BtrV is a putative bacterial anti-sigma factor antagonist. The site addressed here is a mostly helical surface where exposed hydrophobic side chains lie among serines, asparagines and glutamates, and the binder is an antibody Fv.

Target sequence: MTEGLKLTVDRRSGLAVLYTDGYINNQGGEEIARAAYELIDQGYTRLLLNLHGTKIINSIGISILIEIIERMLQIDGRLGFCALTPTIEKTFHIMGLAQYAGIFPDETAAIAALAPGP

Starting Fv: VH: EVQLVQSGAEVKKPGESLKISCKGSGYSFTLFYIGWVRQMPGKGLEWMGIISPSDSETRYSPSFQGQVTISADKSITTAYLQWSSLKASDTAMYYCARILNLPIPIPDGLWGQGTLVTVSS VL: DIVMTQTPLSSPVTLGQPASISCRSSQSILEVLDFKLLSWLQQRPGQPPRLLIYEISERFSGVPDRFSGSGAGTDFTLKISRVEAEDVGVYYCMQSSQLPVTFGGGTKVEIK

Numbering is sequential along each chain. Antibody residues carry the prefix VH or VL, and the rest belong to BtrV. Every structure and outcome reflects how a structure prediction model sees the interface, and none comes from an experiment. Each round alters the template, the best design so far.

Round 1 makes two CDR-H3 changes, VH P103Y and P107F. The first proline rests against Ile94, while the second has no stable contact. The result scores far above the starting design and becomes the template. VH Tyr103 has no steady partner and VH Phe107 only grazes Ile60, but VH Asn101 now hydrogen-bonds to the Ile94 backbone and replaces VH Leu102 against Met95. Removing one or both prolines probably lets the loop settle differently.

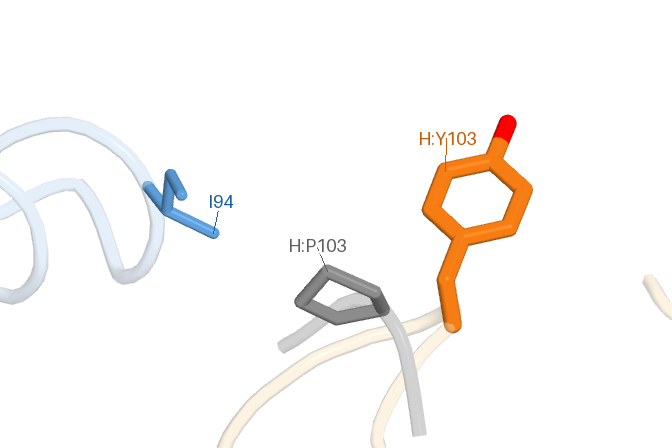
VH P103Y near Ile94, with the old side chain gray, the new one orange and the target blue. The close-ups each come from a single predicted structure, whose polar contacts are dashed; the text goes by what most predictions agree on, which may be fewer bonds.

Round 2 tries VH P53L, at a CDR-H2 proline with no steady target contact. The change is predicted to improve binding and is kept. The leucine also stays off BtrV, yet VH Thr30 and VH Leu31 gain backbone hydrogen bonds to Glu70, VH Leu31 reaches Ile69, and VH Asp108 no longer sits near the like-charged Glu67. The benefit seems indirect, perhaps through repositioning of neighboring CDR-H1.

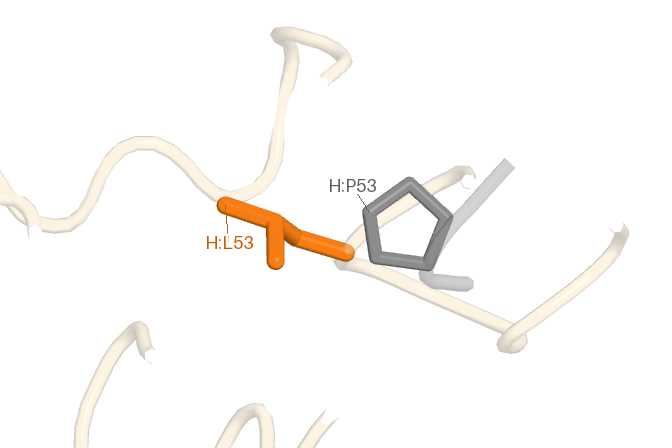
VH P53L, with no target residue near enough to draw.

Round 3 introduces VH L31R in CDR-H1, where the leucine lies against Ile66, Ile69, Glu70 and Tyr100. This design is expected to be a much weaker binder. Arginine retains only Tyr100, and VH Asn101 loses Ile94 and Met95. Despite the nearby glutamate, this largely nonpolar patch appears poorly suited to a long, charged side chain.

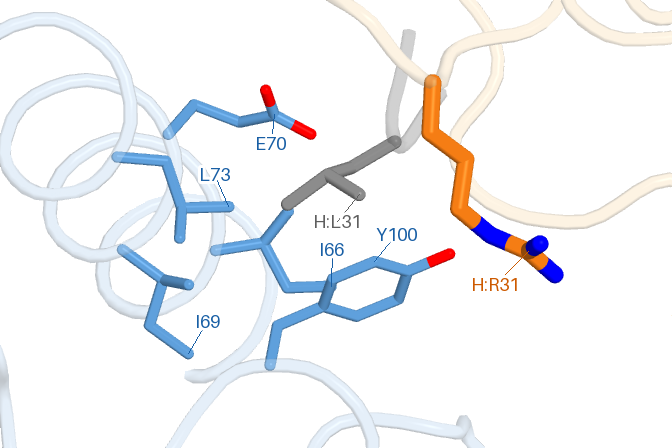
VH L31R among Ile66, Ile69, Glu70, Leu73 and Tyr100.

Round 4 pairs VH R98Y and D108R at the base of CDR-H3. The original arginine forms a salt bridge with Glu67, and the aspartate hydrogen-bonds to Ser63. The pair is predicted to be deleterious. VH Tyr98 hydrogen-bonds to Glu67, and VH Arg108 supplies both the salt bridge and the Ser63 bond. However, CDR-H1 loses contacts with Ile66 and Ile69, and VH Asn101 loses its Ile94 bond, so the rebuilt polar network may disturb the surrounding fit.

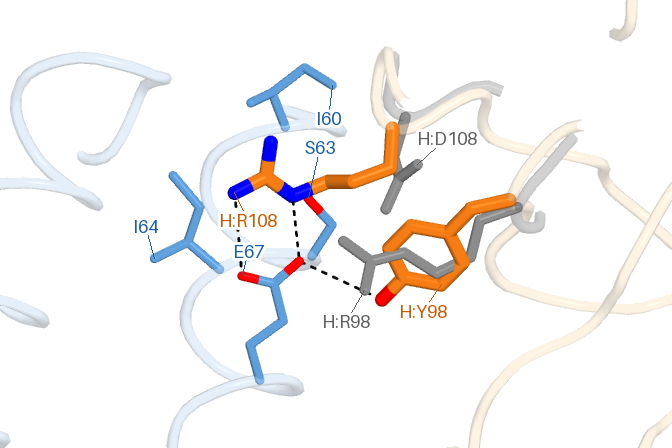
VH R98Y and D108R with Ile60, Ser63, Ile64 and Glu67.

In round 5, VL F60Y adds a hydroxyl to a CDR-L2 ring touching Asn26 and Ile60. The change is predicted to be neutral, and the template stands. Tyrosine keeps only the Ile60 contact, which either ring can apparently provide.

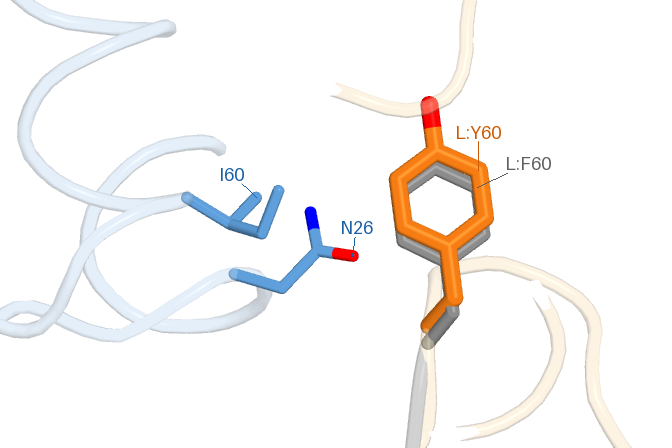
VL F60Y beside Asn26 and Ile60.

Round 6 combines VL L33V in CDR-L1 with VL S96A in CDR-L3. The leucine touches Ile94 and Met95, while the serine has no lasting contact. By the model, this design is more likely to bind, and both changes carry forward. Valine sits against Thr91 and Ile94, and VH Ile106 picks up Met95. The shorter side chain may let the loops fit together better, though the alanine could also contribute.

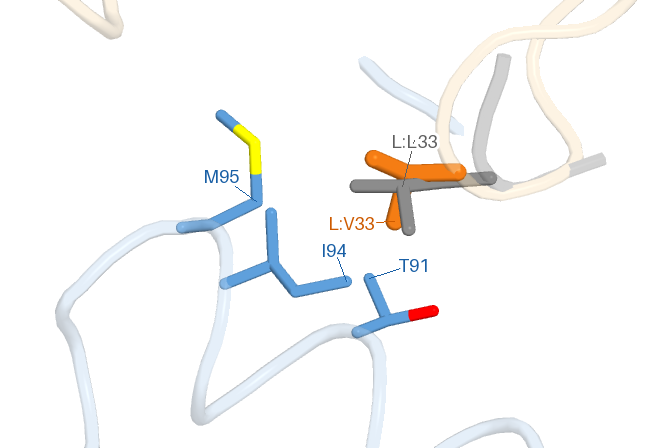
VL L33V with Thr91, Ile94 and Met95.

Round 7 makes VH Y33S in CDR-H1 and VH I99L in CDR-H3, where neither original residue steadily contacts BtrV. The variant scores below the template. The replacements make no stable contact either, and VH Asn101 loses Met95 while other residues gain packing. The contacts do not clearly explain the decline.

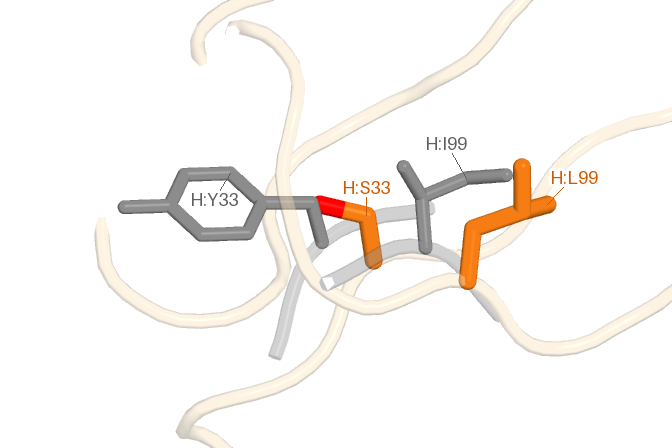
VH Y33S and I99L, with no target residue within drawing range.

Round 8 alters two more residues without steady target contacts, through VL K36T in CDR-L1 and VL L99V in CDR-L3. The design scores about level with the template and is not adopted. Consistent with that, neither new side chain engages BtrV.

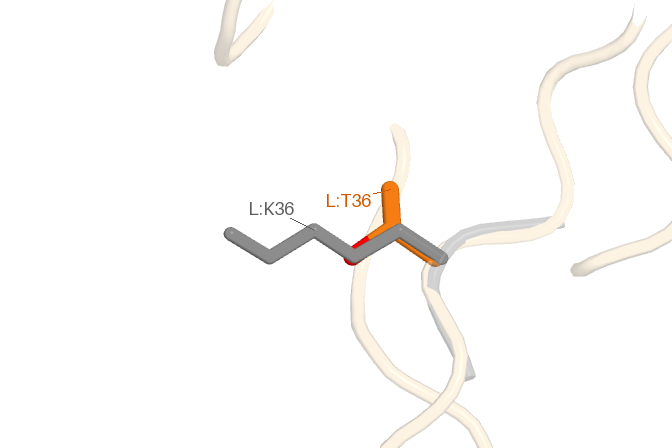
VL K36T, with no target residue close enough to show.

Round 9 joins VH T30K in CDR-H1 to the framework change VL Y54Q. The threonine hydrogen-bonds to Glu70 through both backbone and side chain; the tyrosine bonds to Asn58 and the Ile60-adjacent backbone of Asn26, and rests on Asn58 and Ile60. Together the changes are predicted to impair binding severely. Lysine reaches Tyr100 but keeps only the backbone bond to Glu70, while glutamine bonds to Ser59 and stays on Ile60. VH Asp108 also comes near Glu67 again. That repulsion or the lost Glu70 bond may contribute, but neither change can be singled out.

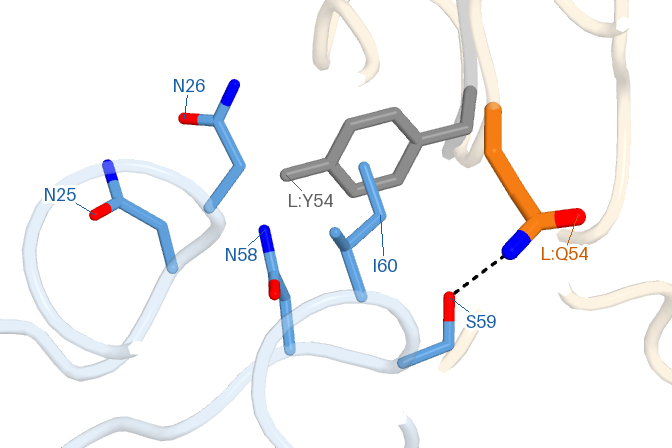
VL Y54Q with Asn25, Asn26, Asn58, Ser59 and Ile60.

Round 10 tests VH I104Y, at a CDR-H3 isoleucine that just brushes Ile94 and Met95. The variant is expected to be a weaker binder. Tyrosine merely skims Ile94, and VL Glu55 loses its packing against Asn58. The larger ring seems to add nothing, although these small shifts leave the cause uncertain.

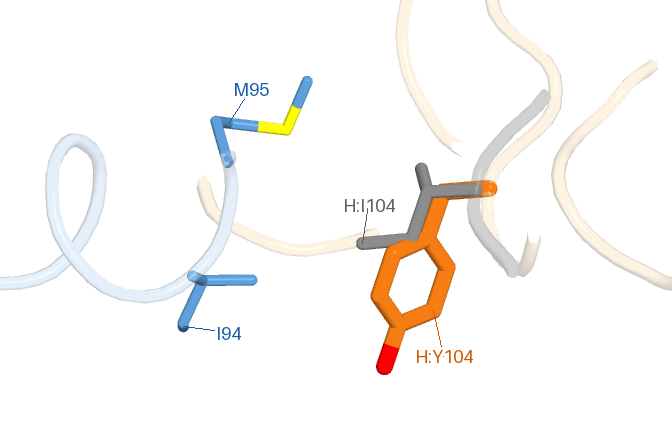
VH I104Y near Ile94 and Met95.

Round 11 couples VH L31I with VL Y54G. The leucine occupies the patch around Ile66 and Tyr100, and the tyrosine engages Asn26, Asn58 and Ile60. The combination is predicted to be neutral, leaving the template in place. Isoleucine holds Glu70 and Tyr100, and glycine hardly reaches Ile60. VH Thr30 loses its Glu70 bonds, but the backbones of VH Gly26 and VH Ser28 bond to Gln74 and Glu70, respectively. These gains may offset the losses, or the tyrosine may matter less than its contacts suggest.

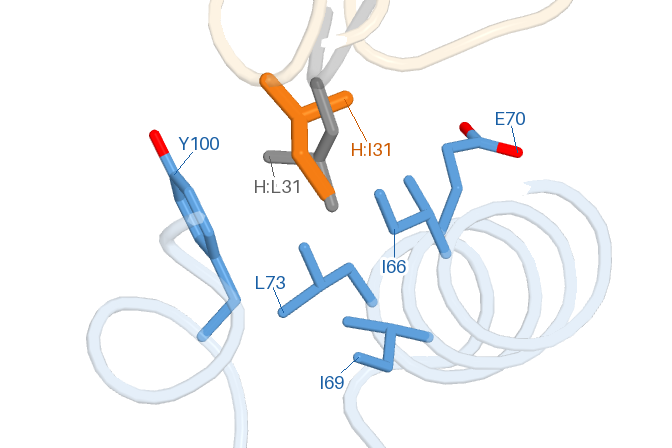
VH L31I among Ile66, Ile69, Glu70, Leu73 and Tyr100.

Round 12 makes VL Y54F alone, removing the hydroxyl that bonds to Asn26 and Asn58. It scores about the same as the template and is not kept. Phenylalanine still lies against Asn58 and Ile60, and VL Ser61 bonds to Asn26 through its side chain instead of its backbone. The tyrosine's hydrogen bonds therefore look dispensable.

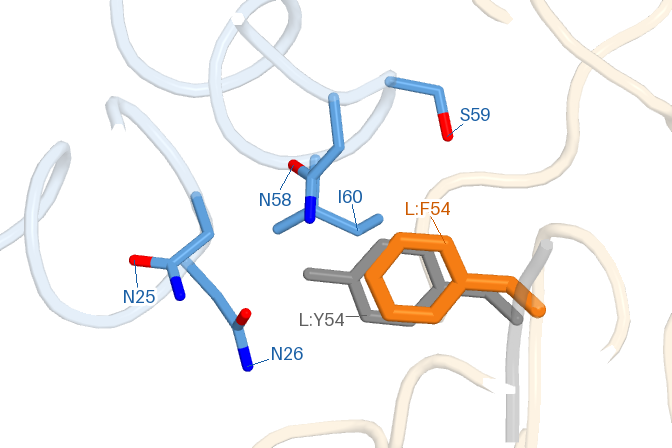
VL Y54F with Asn25, Asn26, Asn58, Ser59 and Ile60.

Round 13 brings together VL F35Y in CDR-L1 and VL E55S in CDR-L2. The phenylalanine covers Asn58, Ser59 and Thr91, while the glutamate touches Asn58 and hydrogen-bonds to the backbone and side chain of Ser59. By the model, the result is far less likely to bind. It cannot be placed reliably on BtrV, so its contacts are unknown. Serine may be too short to reach Ser59, or the added hydroxyl may not fit.

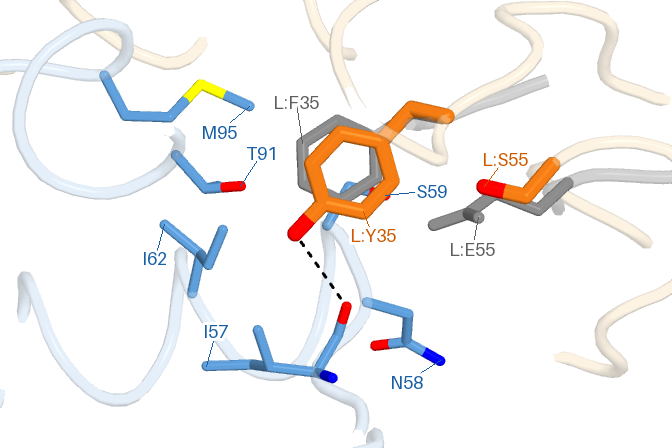
VL F35Y and E55S with Ile57, Asn58, Ser59, Ile62, Thr91 and Met95.

Round 14 makes VH D108G and VL K36R. The aspartate touches and hydrogen-bonds to Ser63, and the lysine has no steady target partner. The design scores far below the template. Glycine only grazes Ile60 and Ser63, and arginine finds no stable contact. The lost bond and a looser CDR-H3 base are plausible causes, though the arginine's effect is not isolated.

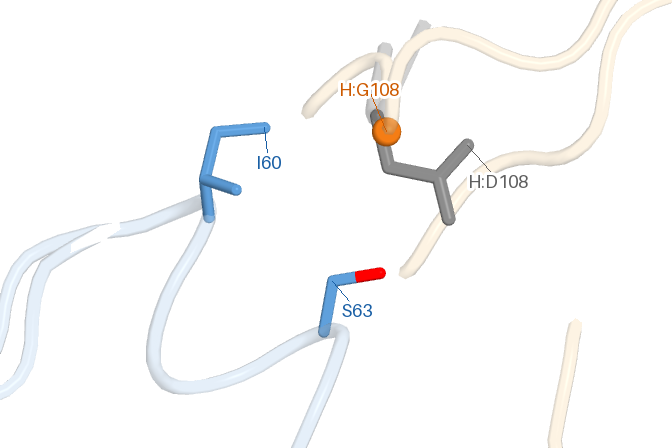
VH D108G near Ile60 and Ser63.

Round 15 combines VH Y27L in CDR-H1 with VL F35N. The tyrosine hydrogen-bonds to Glu67 and lies along it, Glu70 and Gln74; the phenylalanine covers Asn58, Ser59 and Thr91. The pair is predicted to be strongly deleterious. Leucine just brushes Glu67 and Gln74, asparagine scarcely meets Ile57 and Asn58, and VH Thr30 loses its side-chain bond to Glu70. One or both sites probably need a broad aromatic surface.

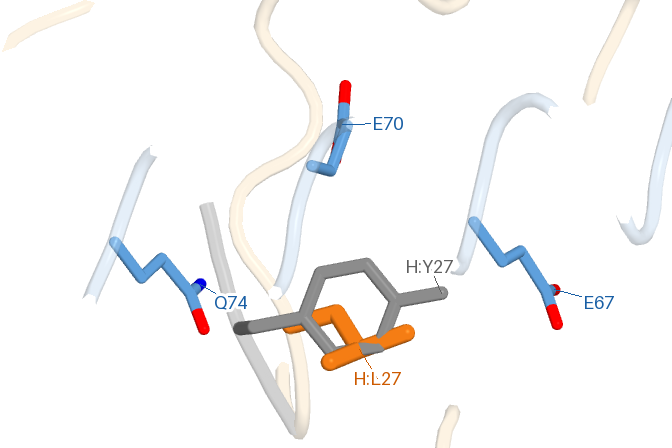
VH Y27L beside Glu67, Glu70 and Gln74.

The best design overall is the template from round 6, carrying VH P53L, P103Y and P107F with VL L33V and S96A. It scores far above the start, and its interface is predicted with confidence.

Final Fv: VH: EVQLVQSGAEVKKPGESLKISCKGSGYSFTLFYIGWVRQMPGKGLEWMGIISLSDSETRYSPSFQGQVTISADKSITTAYLQWSSLKASDTAMYYCARILNLYIPIFDGLWGQGTLVTVSS VL: DIVMTQTPLSSPVTLGQPASISCRSSQSILEVVDFKLLSWLQQRPGQPPRLLIYEISERFSGVPDRFSGSGAGTDFTLKISRVEAEDVGVYYCMQASQLPVTFGGGTKVEIK

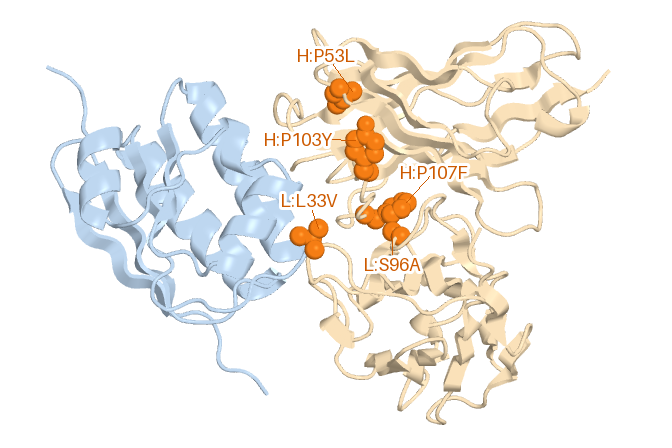
The final complex, with BtrV pale blue, the Fv pale orange and the side chains that differ from the start as orange spheres.

Along the helix from Ser63 to Gln74, the predictions favor an aliphatic side chain at VH 31 amid polar partners: VH Tyr27 and VH Arg98 for Glu67, a CDR-H1 hydrogen bond for Glu70, and VH Asp108 for Ser63. At Ile94 and Met95, they favor the hydrogen bond from VH Asn101 and the compact hydrophobic side chains of VL Val33 and VH Ile106. Around Ser59, they favor aromatic VL Phe35 and acidic VL Glu55, although much of this evidence comes from paired changes. VL 54 and VL 60 accept either phenylalanine or tyrosine.

The predictions argue against arginine at VH 31, tyrosine at VH 104, moving the positive charge from VH 98 to VH 108, and shrinking the side chains that meet Ser59 and Ser63. They reward replacing the prolines tested in the VH loops, apparently because neighboring residues then meet BtrV better.